An aspartate, paired with a second in an exposed loop, marked one edge of the binding site on the glutamate mutase sigma subunit from Alphaproteobacteria. Against this target, a 119-residue nanobody was edited, with each variant built on the best design so far, called the working design. All structures and effects described here were predicted by a model, and none was tested experimentally. Numbering is sequential along each chain and follows no antibody scheme.

Target: MVDNAALPRATGAAINKTLITGVIGSDTHIVGNRILSIALENAGFKVIALGALTPAADFIKAAIETAADAILVSSLYGLGELDCRGFREQCIEAGLDDILLYVGGNLVVGKRSWEETERTFLGMGFDRAFPPGTRTDAVIDALNCDFTTRSALVSST

Starting nanobody: QVQLQESGGGLVQAGGSLRLSCAASGTILRGLVMGWYRQAPGKQREWVAGILSKGSAGYADFVKGRFTISRDNAKNTVFLQMNSLKPEDTAVYYCNRVGPNYDGGGFPWGKGTQVTVSS

Co-folded model of the target and the binder:
């Protein structure tokens, strides 16, 4: 039996957040990213969906132009590590030091464990990496948690 | 591979001060939310303080006003200045990323640095 729990909504610190979504690099797989973008919109986020075949620079340009709060990168073709290399550094160079960065999709290369893969992407500067098959409600929950944590840190100063 | 190295702990009398350092290799800390955690014997690891890349910081209530987290992004280092230390601050202190619900562990945990506060 498949569990079809209702999708959560943006709450608290996540209300009115703008998100950039897209599929990085030469990857043409769009369906999962489109499903994610729709789920994020239904949760109450403003979503700027860039689609497939999106270079890192286009994510960053969109984030600047929209004053985005997070960038959610999909990589489904198996080239995620290569395509995402230097992404956080480019964000920093653009003045997006604290922008929330997620990556998900088919990230595992060869026989590497998920734990190794996750550490690789976190080491590149992503705030979260999601294994294949991650439900959209888990991504929405993560956004709510991370925006809440960051709001608390800003409020305490 | 990311490695975190904590230092600066020691034995200090109550009311004293220590400054902890966390140096990272295998990643650039700038752009990351970093924090300090502590674990006393027989207790769960608990969040102490966190800092955004641009310097905004937050603290657990039990250290507010006594501890200051800071960062030097050029040196790839995070610090914890601990003043007015109390015996209940005795613990191994660790740095890591700040994750959901203030959980750490986005990076492999370092060995930590022991802080022992005598009365």
């Amino acid at each position: 039996m498949v569990d079809n729990a209702a999708l959560p909504r943006a709450t608290g610190a996540a209300i009115n957040k703008t998100l950039i979504t897209g599929v990085i690099g030469s990857d043409t797989h769009i369906v999962g990213n489109r499903i994610l973008s729709i789920a994020l919109e239904n949760a109450g986020f403003k979503v700027i969906a860039l689609g497939a075949l999106t270079p890192a620079a286009d994510f960053i340009k969109a984030a600047i132009e929209t004053a985005a709060d997070a960038i959610l990168v999909s990589s489904l073709y198996g080239l995620g590590e290569l395509d995402c290399r230097g992404f956080r550094e480019q964000c920093i160079e653009a003045g997006l030091d604290d922008i929330l960065l997620y990556v998900g999709g088919n990230l595992v290369v060869g026989k590497r464990s998920w734990e190794e893969t996750e550490r690789t992407f976190l080491g590149m500067g992503f705030d979260r990496a999601f294994p294949p098959g991650t439900r959209t409600d888990a991504v929405i929950d993560a956004l709510n948690c991370d925006f809440t944590t960051r709001s608390a840190l800003v409020s305490s100063t | 591979q990311v490695q975190l190295q904590e230092s600066g702990g020691g034995l200090v009398q109550a009311g004293g001060s220590l400054r902890l350092s966390c140096a990272a290799s295998g990643t650039i800390l700038r752009g990351l939310v970093m924090g300090w955690y502590r674990q006393a014997p027989g207790k769960q690891r608990e969040w102490v303080a966190g800092i955004l890349s641009k310097g905004s910081a937050g603290y657990a209530d039990f250290v507010k006003g006594r501890f200051t987290i800071s960062r030097d992004n050029a040196k790839n280092t995070v610090f914890l200045q601990m003043n007015s230390l109390k015996p209940e601050d005795t613990a191994v202190y660790y740095c890591n990323r700040v994750g959901p619900n203030y959980d750490g562990g986005g990076f492999p945990w370092g060995k930590g640095t022991q802080v022992t506060v005598s009365s």

In the starting model, CDR1 lay against the target's R88, E89 and I92. CDR2 stretched from the aspartates, D97 and D98, to the helix bearing L153 and V154, while CDR3 met the target around D127 and R128.

The predicted verdict on R30Y was reduced binding. In CDR1, R30 had rested on the target's I92 and formed a salt bridge with D97. Tyrosine preserved the packing but could not supply the charge, and contacts in neighbouring CDR2 shifted. The missing salt bridge was a likely cause.

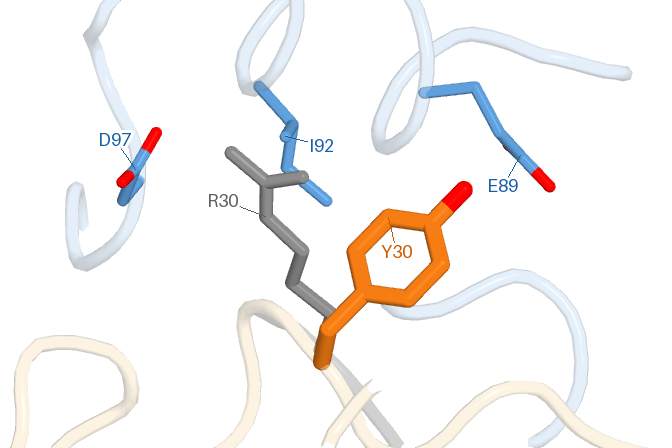
R30Y beside the target's E89, I92 and D97, with the old side chain gray, the new one orange and target residues blue. In every panel, a dashed line is a polar contact in that particular model; the text follows the consensus of the predictions, so the two can differ.

The S56Y/Y102I variant was predicted to bind about as well as the working design. In CDR2, tyrosine kept the serine's contact with the target's V154 but not with T157. In CDR3, isoleucine lost the hold Y102 had on the target's T149. Either these contacts mattered little or the edits offset each other, and neither was kept.

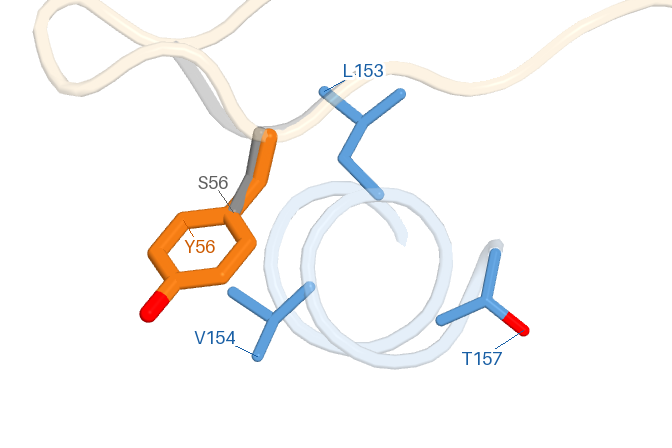
S56Y with the target's L153, V154 and T157.

With K54E, predicted affinity was lowered. This CDR2 lysine had lain along the target's D97 and made hydrogen bonds to the G95 backbone and, through its own backbone, to D98. Glutamate lost these and placed a negative charge near D98, which probably added repulsion.

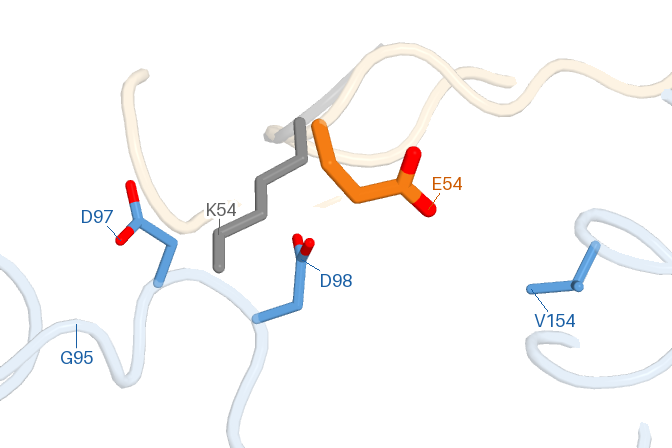
K54E with the target's G95, D97, D98 and V154.

For S53D/G99D, the computed verdict was greatly reduced binding. S53 in CDR2 had sat against the target's D97 with a backbone hydrogen bond to D98, whereas G99 in CDR3 only grazed the target's T149. The variant could not be placed reliably on the target. Another carboxylate beside the acidic loop was a plausible cause, but the edits were not separated.

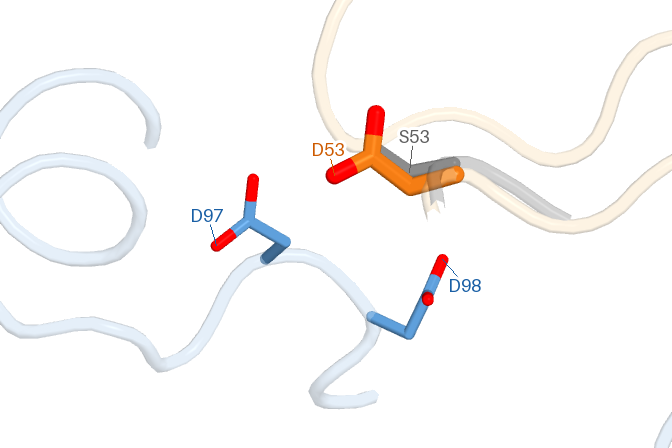
S53D near the target's D97 and D98, with the variant laid onto the earlier design's pose.

The G106R variant was no different from the working design in modelled binding. The CDR3 glycine had scarcely reached the target's L122. Arginine packed against it but also approached the positive R128 of the target, so gain and penalty may have cancelled.

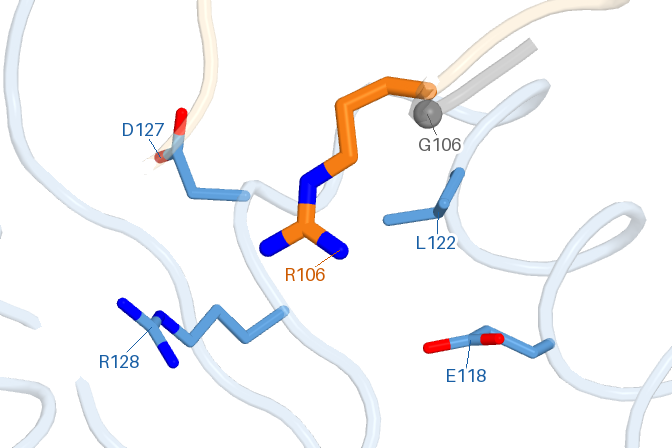
G106R with the target's E118, L122, D127 and R128.

Under K54S, the expected affinity fell. Serine retained the backbone hydrogen bond to the target's D98, but lost the lysine's contacts with G95 and D97. In this setting, shortening the side chain appeared to give up useful interactions without replacing them.

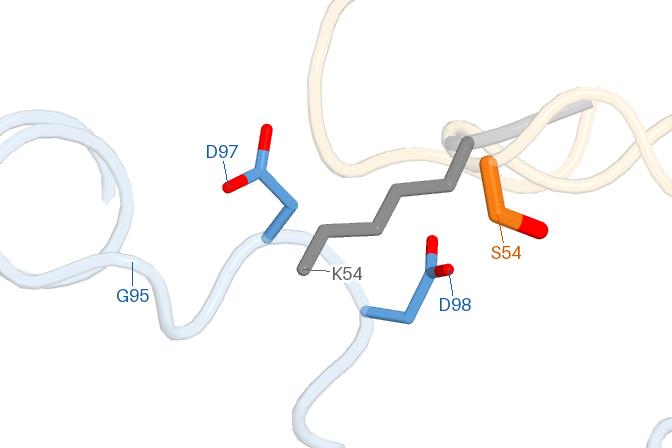
K54S with the target's G95, D97 and D98.

The predicted verdict on G99V was improved binding. Where glycine had offered almost no contact, valine packed against the target's R128, a contact that the binder's P100 relinquished. The framework also engaged the target's N terminus, with Y37 and R45 against V2 and a backbone hydrogen bond between R45 and D3. A small branched side chain may have filled space and steadied CDR3, although the wider rearrangement could also have contributed. G99V entered the working design.

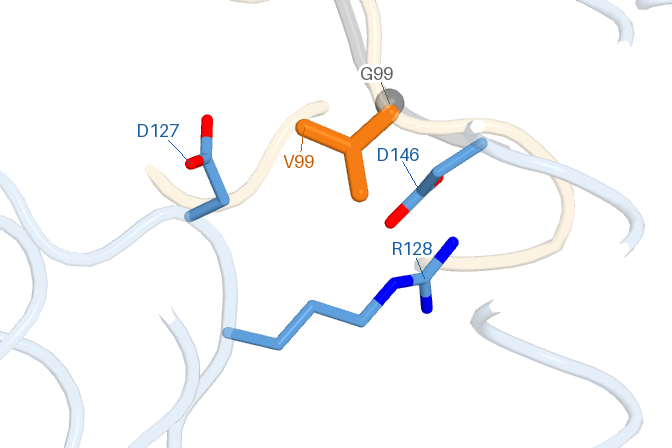
G99V with the target's D127, R128 and D146.

The G58S variant was modelled as a weaker binder than this new working design. The CDR2 glycine had only brushed the target's L153 and S156, whereas serine packed on the former and hydrogen-bonded to the latter. These added contacts did not explain the decline.

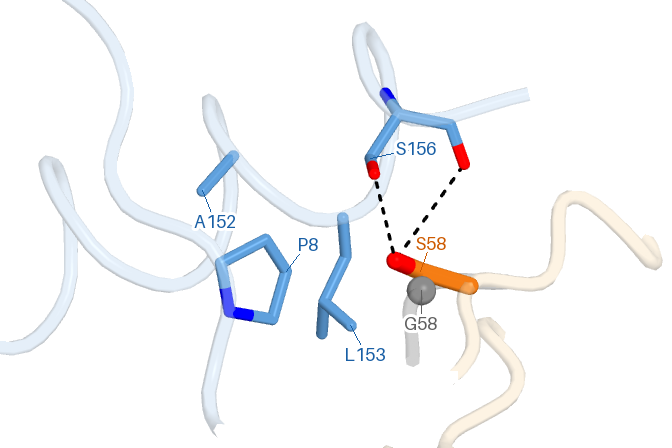
G58S with the target's P8, A152, L153 and S156.

With Y102K, computed affinity was neither raised nor lowered. In the working design, the binder's Y102 now made a hydrogen bond to the target's E118, and lysine exchanged this for a salt bridge. Together with the earlier isoleucine variant, this suggested a tolerant position. Tyrosine stayed.

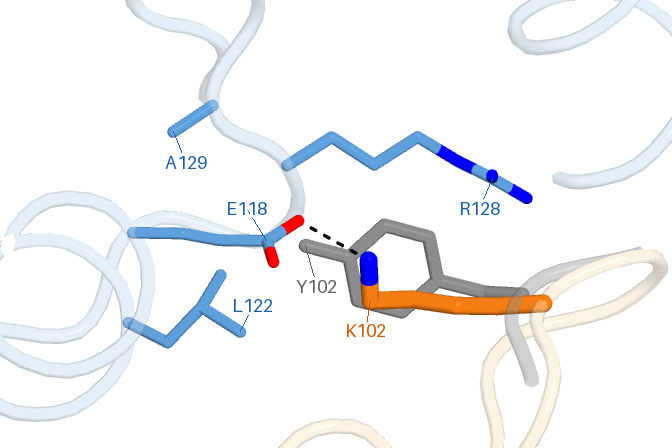
Y102K with the target's E118, L122, R128 and A129.

For L52M, the verdict was an improvement in predicted binding. The CDR2 leucine had packed on the target's L153 alone, while methionine also reached D98, R150 and V154. Its longer, flexible side chain seemed to fit the space between the acidic loop and the helix. Elsewhere, the framework's E46 no longer lay near the like charge of the target's D3. L52M was carried forward alongside G99V.

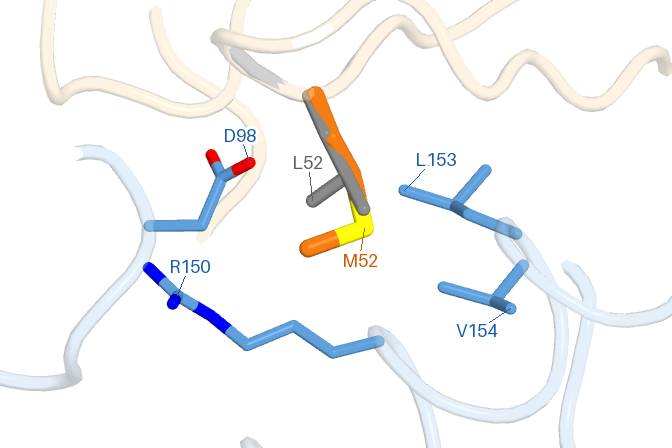
L52M with the target's D98, R150, L153 and V154.

The V33E variant was predicted to be a far weaker binder. V33 in CDR1 had packed against the target's R150, which might seem a natural partner for glutamate, yet no dependable complex emerged. The valine probably served as a compact nonpolar contact in a place where a charge was costly to bury.

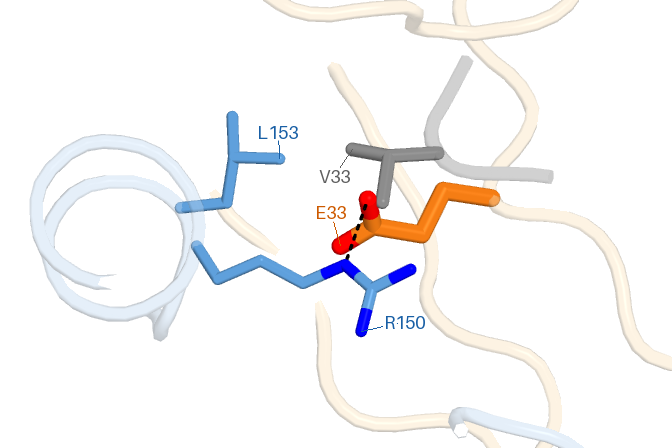
V33E with the target's R150 and L153.

Under G50I, modelled affinity dropped sharply. G50, at the base of CDR2, had made only marginal contact with the target's L153, and with isoleucine there the binding arrangement became uncertain. The glycine may have left room that the target needed for its close approach.

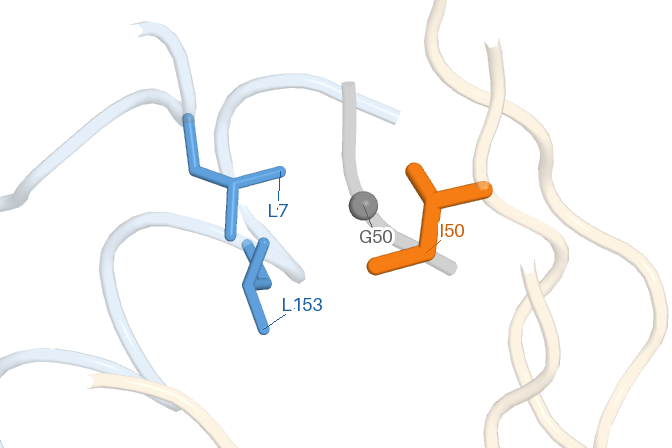
G50I with the target's L7 and L153.

The computed verdict on K54S/S56P was improved binding. S54 again gave up the lysine's contacts with the target's G95 and D97, but this time added a hydrogen bond to D98 alongside the backbone one. P56 kept the packing on the target's V154, and the binder's S53 gained a hydrogen bond to D97. Proline may have held CDR2 in a shape that presented both serines to the aspartates. However, it was never tried alone, and K54S had previously been tested without G99V and L52M, so the gain could be assigned only to the pair. Both edits joined the working design.

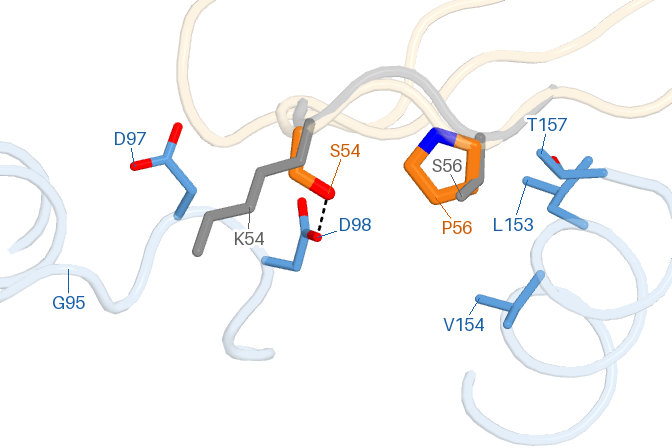
K54S/S56P with the target's G95, D97, D98, L153, V154 and T157.

The S53P/Y59H variant was expected to bind much like the working design. P53 packed on the target's D97 and D98 in place of the serine's hydrogen bonds, and the binder's R30 lost its salt bridge. Position 59, also in CDR2, had no lasting target contact with either side chain. Packing may have compensated for the polar losses, and the pair was not retained.

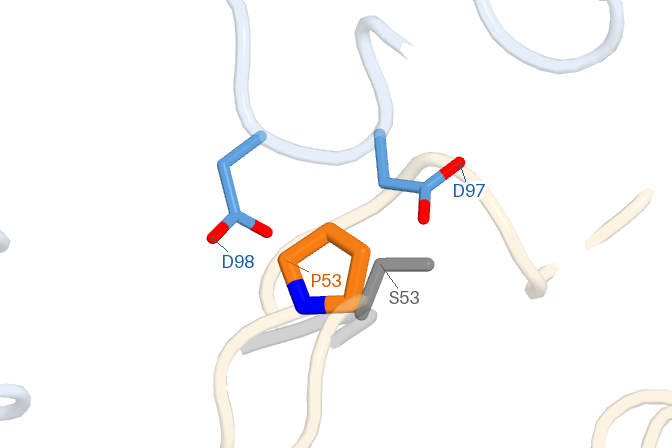
S53P with the target's D97 and D98.

With F107L, predicted affinity was lowered. The CDR3 phenylalanine had rested on the target's L122, with which leucine maintained no stable contact. The binder's R97 also lost its packing on L122, though it gained a salt bridge to the target's D127. The larger ring was apparently needed to cover this hydrophobic spot.

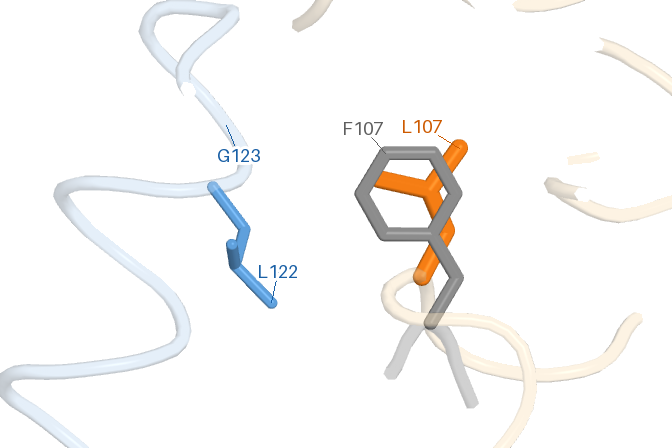
F107L with the target's L122 and G123.

For G31R/P56Y, the modelled verdict was greatly reduced binding. G31 in CDR1 had made a backbone hydrogen bond to the target's R88. Arginine instead spread over R88, E89, M124 and G125, forming a salt bridge with E89 and a hydrogen bond to the G123 backbone, while the binder's T27, L32 and V33 lost their packing. At position 56, tyrosine touched the target's T157 rather than V154. The arginine may have displaced CDR1, or removing proline may have loosened CDR2, but neither effect was isolated.

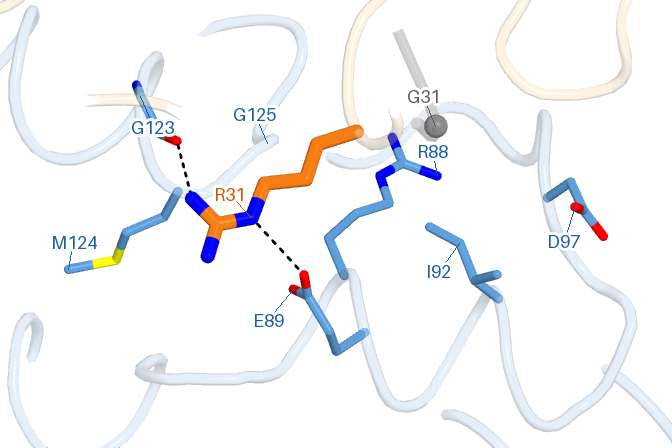
G31R with the target's R88, E89, I92, D97, G123, M124 and G125.

The best design overall was therefore L52M/K54S/S56P/G99V. It was predicted to bind far better than the starting nanobody, with a confidently modelled interface.

Final nanobody: QVQLQESGGGLVQAGGSLRLSCAASGTILRGLVMGWYRQAPGKQREWVAGIMSSGPAGYADFVKGRFTISRDNAKNTVFLQMNSLKPEDTAVYYCNRVVPNYDGGGFPWGKGTQVTVSS

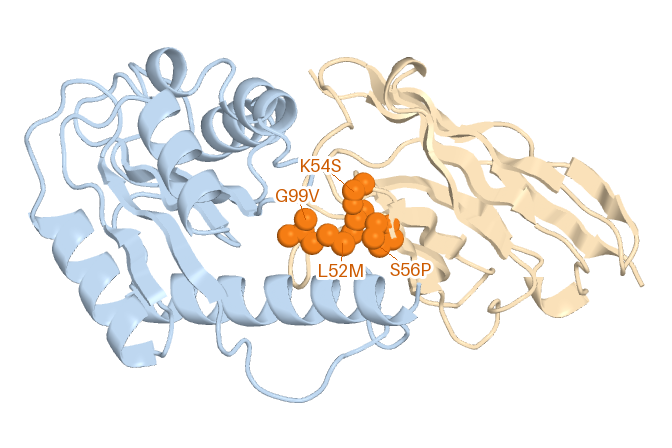
The final complex, with the target pale blue, the binder pale orange and side chains that differ from the start shown as orange spheres.

Taken together, the predictions favored a binder that met the target's acidic D97 and D98 loop with positive or hydrogen-bonding groups. Arginine suited binder position 30, and position 54 favored lysine in the original setting or serine when accompanied by P56 in the later one. Nonpolar side chains of fitting size carried much of the remaining interface: methionine at 52 against the target's R150 and L153, valine at 33 against R150, valine at 99 against R128 and phenylalanine at 107 against L122. Binder positions 102 and 106 appeared more permissive.

The predictions disfavored acidic side chains facing the aspartate loop, glutamate in place of the binder's V33, and replacement of its G50 by isoleucine or G58 by serine. Bulk at position 31 was also suspect, though tested only in combination. Added contacts were no guarantee of higher predicted affinity, and the favored edits were modest changes in size and shape that appeared to complement the existing fit.